# Side-chain choices in a nanobody against an Mth938-like protein

The target is a bacterial Mth938-like domain-containing protein.

Target sequence: MILSEDHSDATYQIQSVSAQAIKINNKTYSHSLIISPEKLIPDWHPTSLDTLTDEDLLLFLAFNTDIILLGTGARSIIPPTKKLACLLEKQFHIECMNTAAACRTYTLLISEGRKVVAGLII

Starting nanobody, numbered sequentially along its chain: EVQLVESGGGLVQPGGSLTLSCAASGFTISGYTLAWYRQAPGKKRELVAGVIDDGPFYYMDSVKGRFTISRDNAKNSVYLQMNSLRAEDTAVYYCAALDVAGNLKLYWGQGTLVTVSS

Predicted complex (target, then binder):
């Protein structure tokens, strides 16, 4: 079988992830952001899971998406169900993991052409 | 030459189990992100599970608790243990390797067919 590269049409792709920064399209970000294949919001308010509000989460509804990824920072944290209620009540599926894992998952999902949005707390 | 070769697919009854294997050659999987995808007839390919050196970091919702991804760097191989199989798990399963350092490249195997049917 010929091994082939499967390219995403995504405009916004993650190039690398370090402990405190994420490189996207040759630019390095050291603060929280929302990324999807077609849109980047570089000034996302949360600095930790404790500072995450319903208004921060409801920004995800502006994306036409099949899956929402929440990168919780350096450590994987499962938020209380109550904290995610505004999205869960609308039957959105949200996956929570540390931010590095969210970046890897985002990259793998855009490779299959999935409509994904990731909120990445740094 | 870089290759990923899947094996272990076949016909299995609902509730049964299979172990898929993926052998890598031409590169060393250590440090790579490894994944299994699947594509059912008439459907788009979907990510099933992902693993790094530290262990699994992703499972799709419908396989959580039933499937386990693992890696063996010494054998240069990645595995998917599939338990409690359902008809909806019928698909061609693909092994994939992601090099995130320097050039976002995803390499694919040829696939192995899993059919879950009575």
């Amino acid at each position: 079988m010929i091994l082939s590269e499967d390219h995403s049409d995504a405009t916004y792709q993650i190039q690398s992830v370090s402990a405190q920064a994420i490189k996207i399209n040759n630019k390095t970000y050291s603060h929280s952001l929302i990324i999807s294949p077609e849109k980047l919001i570089p000034d996302w308010h949360p600095t930790s899971l404790d500072t995450l509000t319903d208004e921060d989460l409801l920004l995800f509804l502006a994306f036409n998406t099949d899956i929402i990824l929440l990168g919780t920072g350096a450590r994987s944290i499962i938020p209380p169900t109550k904290k995610l209620a505004c999205l869960l009540e609308k039957q959105f599926h949200i996956e929570c993991m540390n931010t590095a894992a969210a970046c890897r998952t985002y990259t793998l999902l855009i490779s299959e052409g999935r409509k994904v949005v990731a909120g990445l707390i740094i | 030459e870089v290759q990923l070769v899947e094996s272990g697919g076949g016909l299995v009854q609902p509730g049964g189990s299979l172990t898929l294997s993926c052998a890598a050659s031409g590169f060393t999987i250590s440090g790579y992100t490894l994944a299994w995808y699947r594509q059912a007839p008439g459907k788009k390919r979907e990510l099933v599970a992902g693993v790094i050196d530290d262990g699994p970091f992703y499972y799709m919702d419908s396989v959580k608790g039933r499937f386990t991804i693992s890696r063996d760097n010494a054998k240069n191989s990645v595995y998917l243990q599939m338990n409690s199989l359902r008809a909806e798990d019928t698909a061609v399963y693909y092994c994939a390797a992601l090099d995130v350092a320097g050039n976002l490249k995803l390499y694919w195997g040829q696939g192995t067919l899993v059919t879950v049917s009575s």

All structures and binding effects here are computed rather than measured, and may be mistaken.

## The CDRs facing the target's helix

Binder Ile52, in CDR2, rests against target Arg104. Which ranks higher, the I52L mutant or the starting design, our first template? The template is predicted to bind more strongly. The mutant has no reliable pose, so we can only infer that side-chain shape matters here, since leucine and isoleucine are the same size.

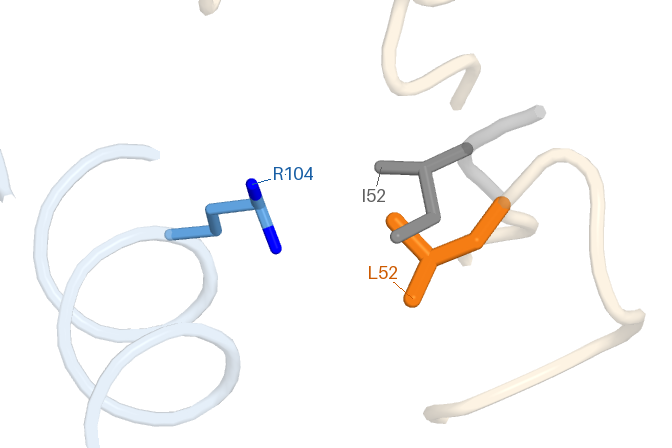
I52L beside target Arg104, with the old side chain gray, the new one orange and target residues blue. These views use one predicted model apiece and draw its polar contacts as dashes; some don't hold up in repeat predictions, and the text doesn't count them.

In the binder, Thr28 has no lasting target contact, Thr33 grazes target Arg104 and Leu108, and Leu104 lies on target Ile14 and Gln15. Which binds more tightly, T28S/T33I/L104F or the template? The template, by prediction. With three replacements and no dependable pose, this mutant cannot tell us which is responsible.

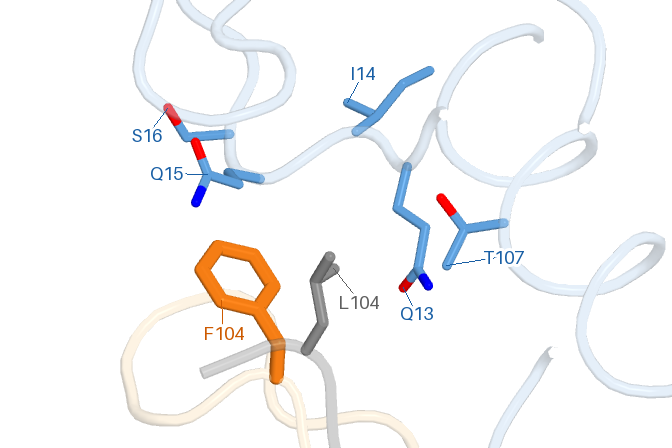
L104F laid onto the template's pose, near target Ile14, Gln15 and Thr107.

Binder Phe57 covers target Arg104, Thr105 and Leu108, while binder Asn103 has no regular partner. What happens if both change along with binder Leu104, in F57I/N103S/L104G? Predicted binding weakens, and the pose is uncertain. Lost nonpolar surface may contribute, but the three effects cannot be separated.

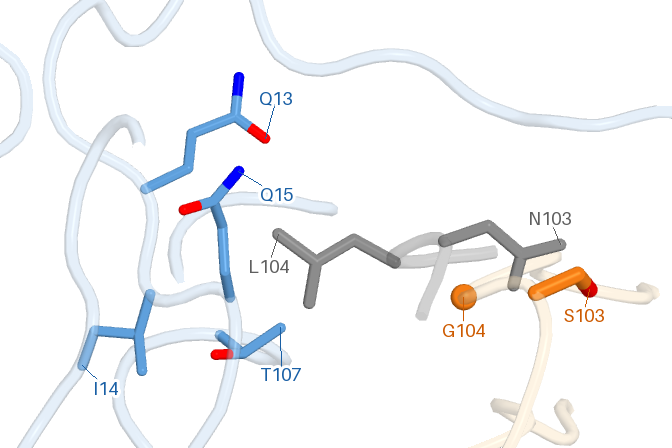
L104G and N103S laid onto the template's pose, near target Ile14 and Gln15.

Would you expect T33I alone to help, given threonine's light touch on target Arg104 and Leu108? No, it is predicted to hinder engagement. No clear pose explains why, though the extra bulk or the missing hydroxyl could be at fault.

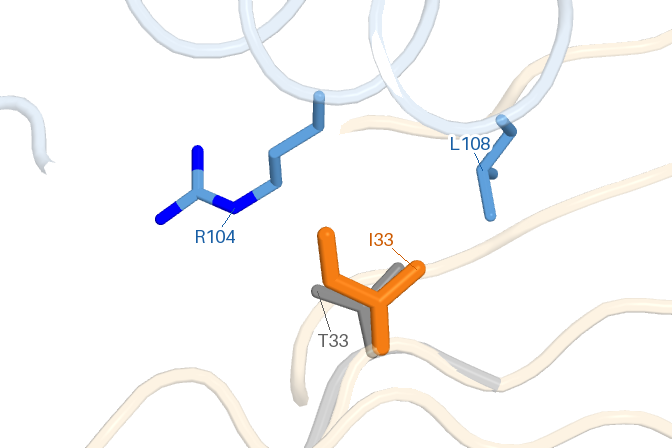
T33I laid onto the template's pose, beside target Arg104 and Leu108.

Suppose the template acquires F57W, enlarging the ring that lies on target Arg104, Thr105 and Leu108. Which way does binding move? Most likely downward, the prediction says. The mutant cannot be placed with confidence; perhaps the indole is too bulky to lie along this helix.

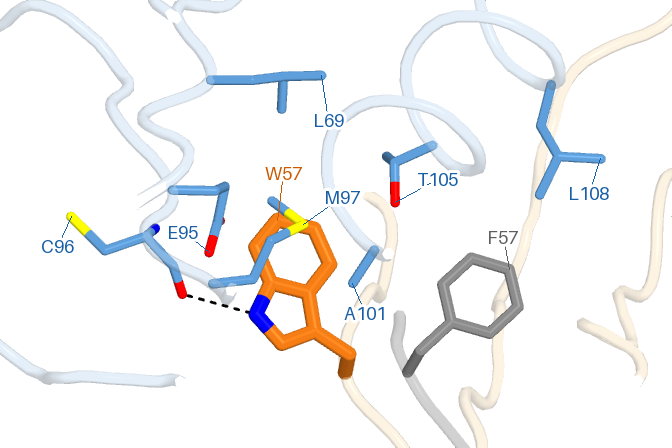
F57W with target Met97, Ala101, Thr105 and Leu108.

## CDR3 between strand and helix

Binder Leu104 touches target Ile14 and Gln15. How does L104I rank against the template? The template has the stronger predicted binding. The mutant's contacts are unresolved, but moving the branch toward the backbone offers no extra reach.

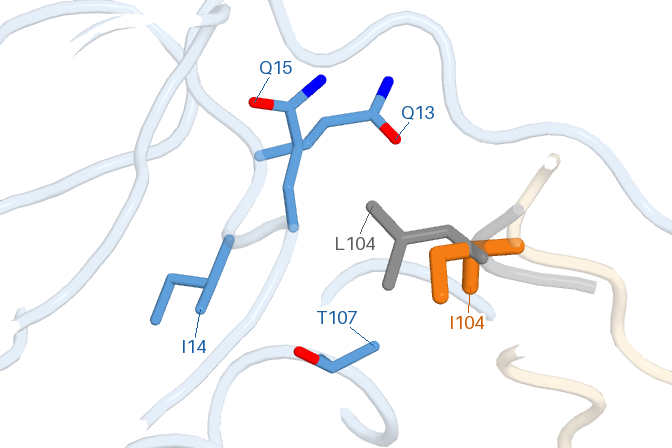
L104I laid onto the template's pose, near target Ile14 and Gln15.

Now compare L104K, which puts a charge where leucine meets those same residues. Which holds more tightly? Again the template is expected to. No convincing pose emerges, and one possible cost is burying lysine's charge without a partner.

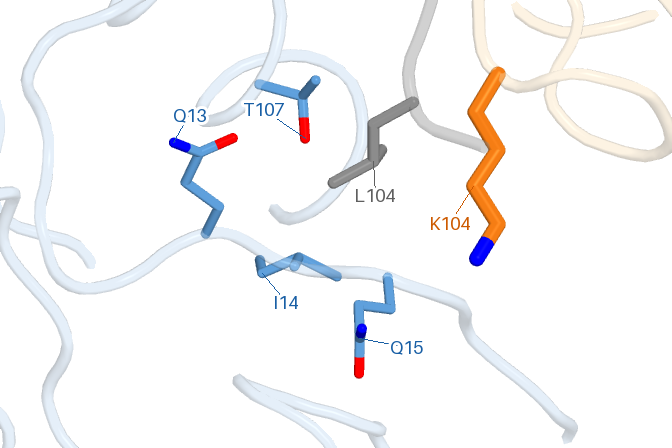
L104K laid onto the template's pose, near target Ile14, Gln15 and Thr107.

What happens if that leucine becomes a large aromatic residue, in L104W? Predicted binding improves, and this mutant becomes the template. Tryptophan keeps target Ile14 and Gln15, adds Ser16 and Val17 on the strand, and reaches Cys103, Arg104 and Thr107 on the helix. Its broad ring system probably fills the space between the two. Elsewhere, binder Leu106 gains contact with target Leu108, and binder Trp108 with target Ser4.

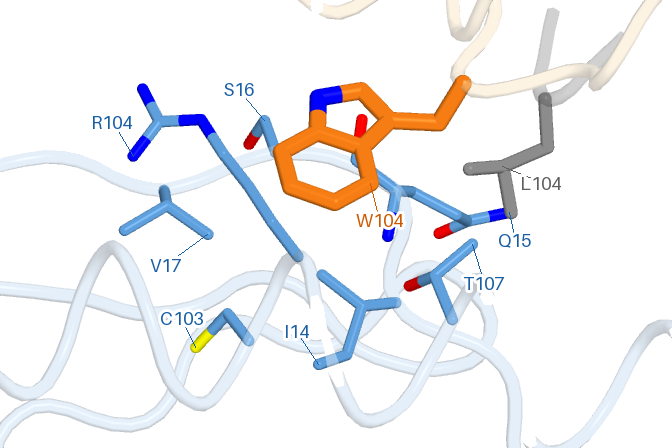
L104W among target Ile14 to Val17, Cys103, Arg104 and Thr107.

Would W104G help, exchanging that bridge from strand to helix for flexibility? No, it is predicted to hinder engagement severely. The pose is no longer well defined, presumably because glycine leaves the space empty and loosens the loop.

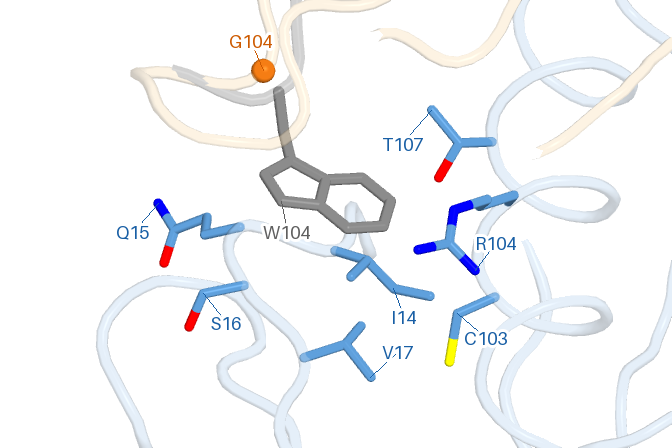
W104G laid onto the template's pose, with target Val17, Cys103 and Arg104.

Nearby, binder Leu98 leans on target Thr107. If the template takes on L98I, where does binding go? Sharply downward, by prediction. There are no trustworthy contacts to inspect, but a branch next to the backbone may fit poorly at the base of CDR3.

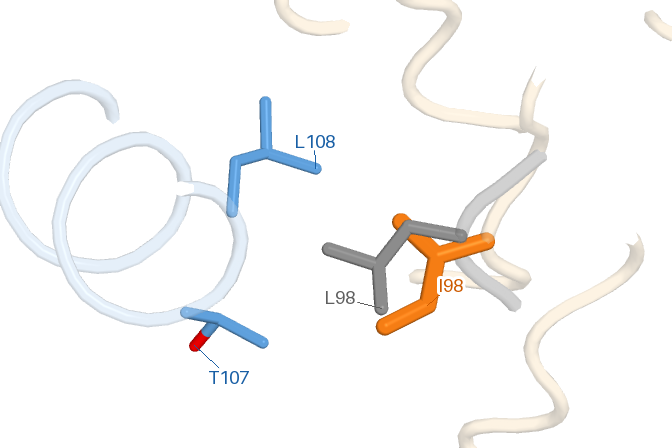
L98I laid onto the template's pose, beside target Thr107 and Leu108.

## CDR1 and the far end of CDR3

Binder Thr28, in CDR1, makes no consistent contact with the target. Which ranks higher, T28S or the template? Neither; their predicted binding looks equivalent, and the template stays. Serine finds no partner either, which probably explains why the methyl group is dispensable.

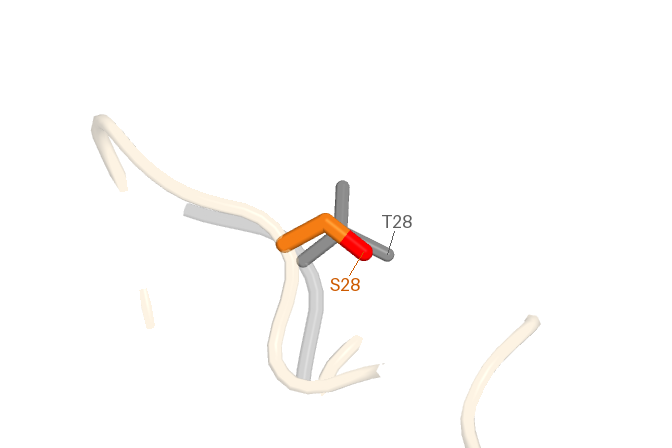
T28S, with no target residue close enough to be drawn.

Binder Leu106 touches target Asp6 and Leu108, and shares a backbone hydrogen bond with that aspartate. Which binds more tightly, L106N or the template? The template, by a wide predicted margin, and the mutant's placement is unclear. Asparagine could in principle make the same backbone bond, so lost nonpolar packing is the likelier cause.

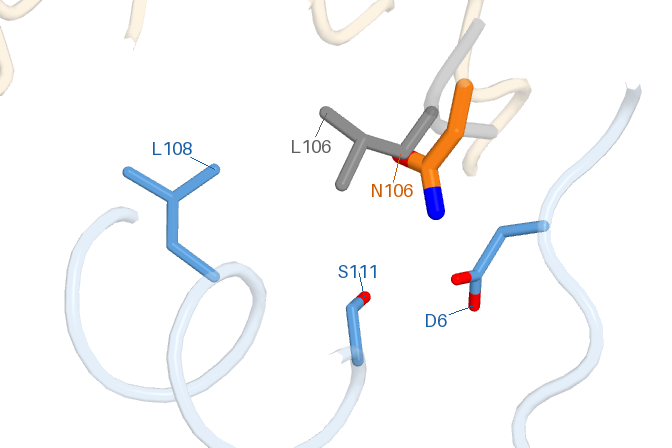
L106N laid onto the template's pose, near target Asp6, Leu108 and Ser111.

## CDR2 and CDR3 around target Arg104

Binder Phe57 now lies across target Ala101, Arg104, Thr105 and Leu108, while binder Thr28 and Pro56 have no stable contacts. What happens with T28S/P56A/F57I? Modelled binding improves, and all three replacements enter the template.

None of the new residues holds a steady target contact. Binder Ile52 gains a backbone hydrogen bond to target Arg104, binder Thr33 loses its hydrogen bond to that arginine, and binder Leu106 leaves target Leu108. These contacts do not readily explain the gain. Removing the proline and the aromatic ring may let CDR2 settle differently, but no single replacement can take the credit.

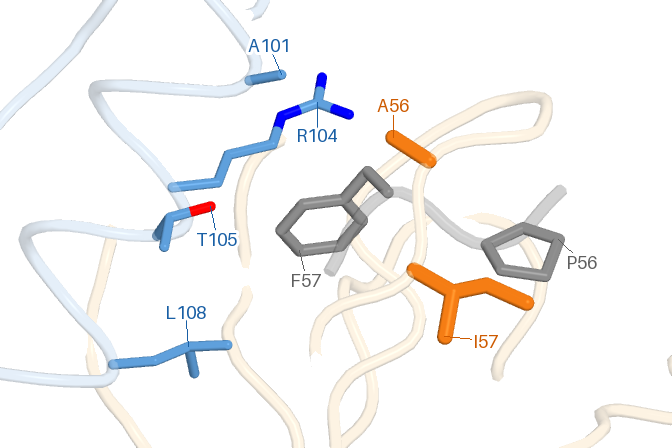
F57I and P56A near target Ala101, Arg104, Thr105 and Leu108.

Besides its backbone bond, binder Ile52 packs against target Ala101 and Arg104. Would you expect I52E, an acid beside an arginine, to help? No, engagement is predicted to suffer greatly. Glutamate does form a salt bridge with target Arg104, but the backbone bond and the Ala101 contact disappear. Binder Thr33 also leaves target Leu108, binder Tyr58 meets target Thr105, and binder Asp61 approaches the like-charged target Glu95. The salt bridge apparently cannot repay the lost fit and the cost of stripping water from a carboxylate.

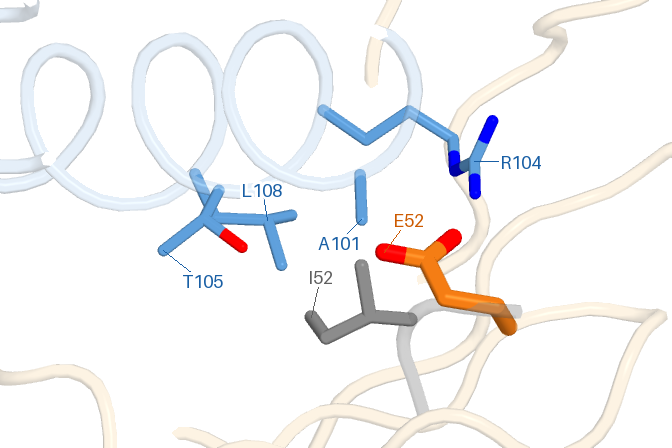
I52E with target Ala101, Arg104, Thr105 and Leu108.

Imagine L98V, which shortens the binder leucine resting on target Thr107. Which direction does binding take? The prediction is steeply downward, with no credible pose. Valine and isoleucine both branch beside the backbone, which suggests that this site needs leucine's more distant fork.

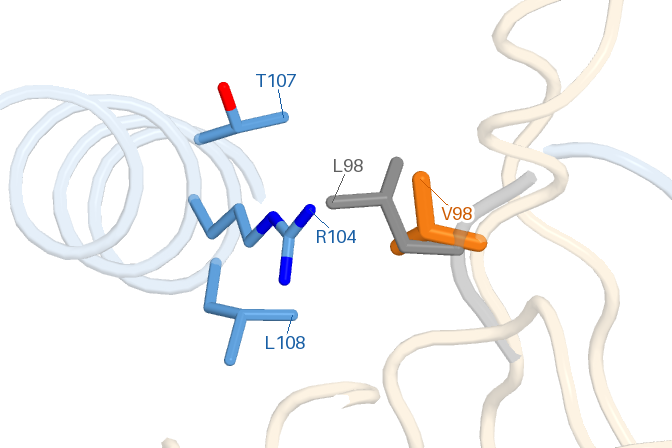
L98V laid onto the template's pose, near target Arg104, Thr107 and Leu108.

Binder Tyr58 contacts target Leu109. How does Y58F, which removes only a hydroxyl, rank against the template? The mutant is predicted to be stronger and becomes the template. Its ring lies on target Glu95, Met97 and Thr105, a patch it may enter more easily with no hydroxyl to bury. Binder Asp53 gains a salt bridge with target Arg104, and binder Met60 takes over target Leu109. These changes seem to outweigh binder Ile52 losing its backbone bond and its contact with target Ala101, and binder Asp61 nearing target Glu95.

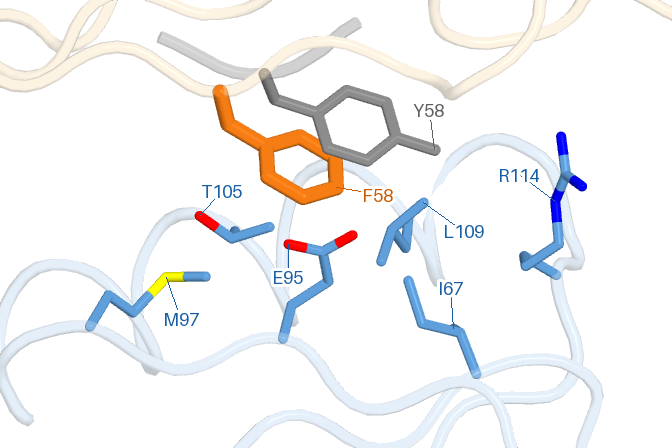
Y58F with target Glu95, Met97, Thr105 and Leu109.

Binder Trp104 still spans the target's strand and helix. Which binds more tightly, W104S or the template? The template is computed to bind far more tightly. The mutant finds no settled pose; serine, like glycine, is probably too small to span the gap.

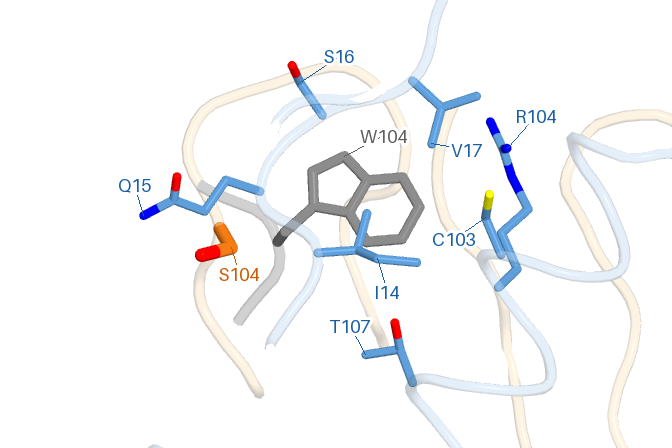
W104S laid onto the template's pose, with target Ile14, Val17 and Cys103.

What happens with W104H, which puts a smaller aromatic ring in that space? Predicted binding gets much weaker. Histidine touches target Ile14 and Gln15 and hydrogen-bonds to the Ile14 backbone and to Arg104, but loses Ser16, Val17, Cys103 and Thr107. The pose shifts, and binder residues 2 to 4 lose contacts with target Met1 and Leu3. Polar bonds seem a poor substitute for tryptophan's surface.

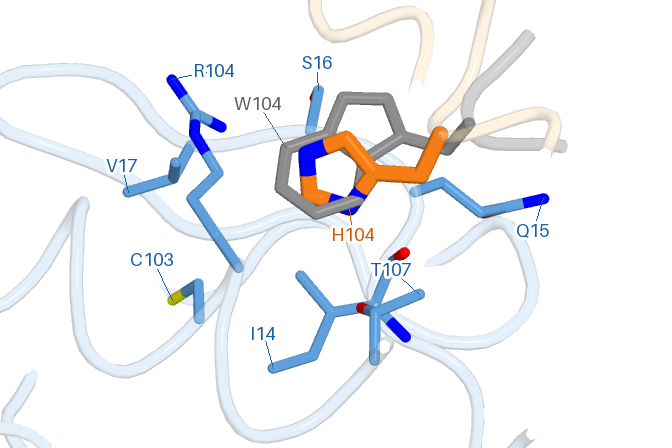
W104H among target Ile14 to Val17, Cys103, Arg104 and Thr107.

Binder Asp53 lies against target Arg104 and forms a salt bridge with it. Would stiffening the loop with D53P help? No, it is expected to hinder engagement badly. Proline only brushes the arginine, and binder Gln3 and Val5 lose, respectively, a hydrogen bond and packing with target Met1. The missing charge is a likely cause, perhaps along with backbone strain.

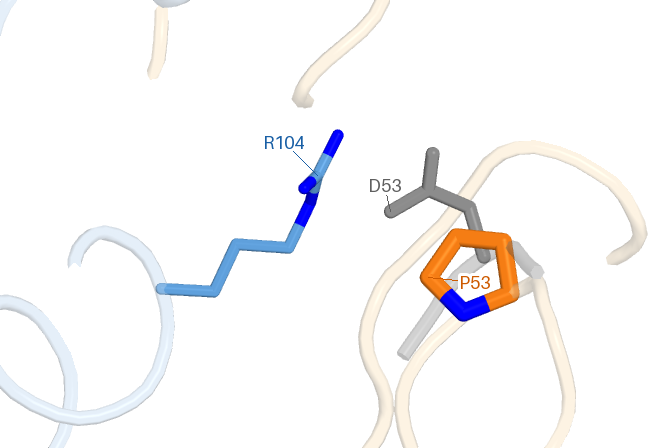
D53P beside target Arg104.

## The whole interface

The best design of the series carries T28S/P56A/F57I/Y58F/L104W. It is predicted to bind far better than the start, with a confidently modelled interface.

Final sequence: EVQLVESGGGLVQPGGSLTLSCAASGFSISGYTLAWYRQAPGKKRELVAGVIDDGAIFYMDSVKGRFTISRDNAKNSVYLQMNSLRAEDTAVYYCAALDVAGNWKLYWGQGTLVTVSS

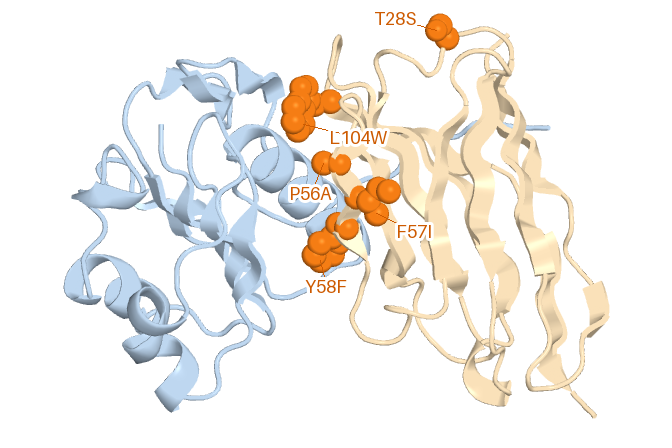
The final complex, with the target pale blue, the binder pale orange and side chains that differ from the start as orange spheres.

So what does this target want from a binder? The predictions favor tryptophan at binder position 104, bridging the target's strand and helix, supported by leucines at 98 and 106. In CDR2 they favor Ile52 and Asp53, which offer target Arg104 nonpolar packing and an opposite charge, and Phe58 against target Met97 and Thr105. Binder Ala56 and Ile57 are supported only as part of a combination, and position 28 accepts serine or threonine. The modelled framework adds contacts that no mutant tests: binder Tyr37 and Leu47 sit on the helix, while binder residues 2 to 5, Trp108 and Gln110 hold the target's N-terminal segment.

The predictions disfavor smaller residues at binder position 104, branching beside the backbone at 98, polar asparagine at 106, isoleucine at 33, tryptophan at 57 and proline at 53. They also disfavor leucine or glutamate at 52. At both 52 and 104, they prefer close packing to a new polar bond gained at its expense.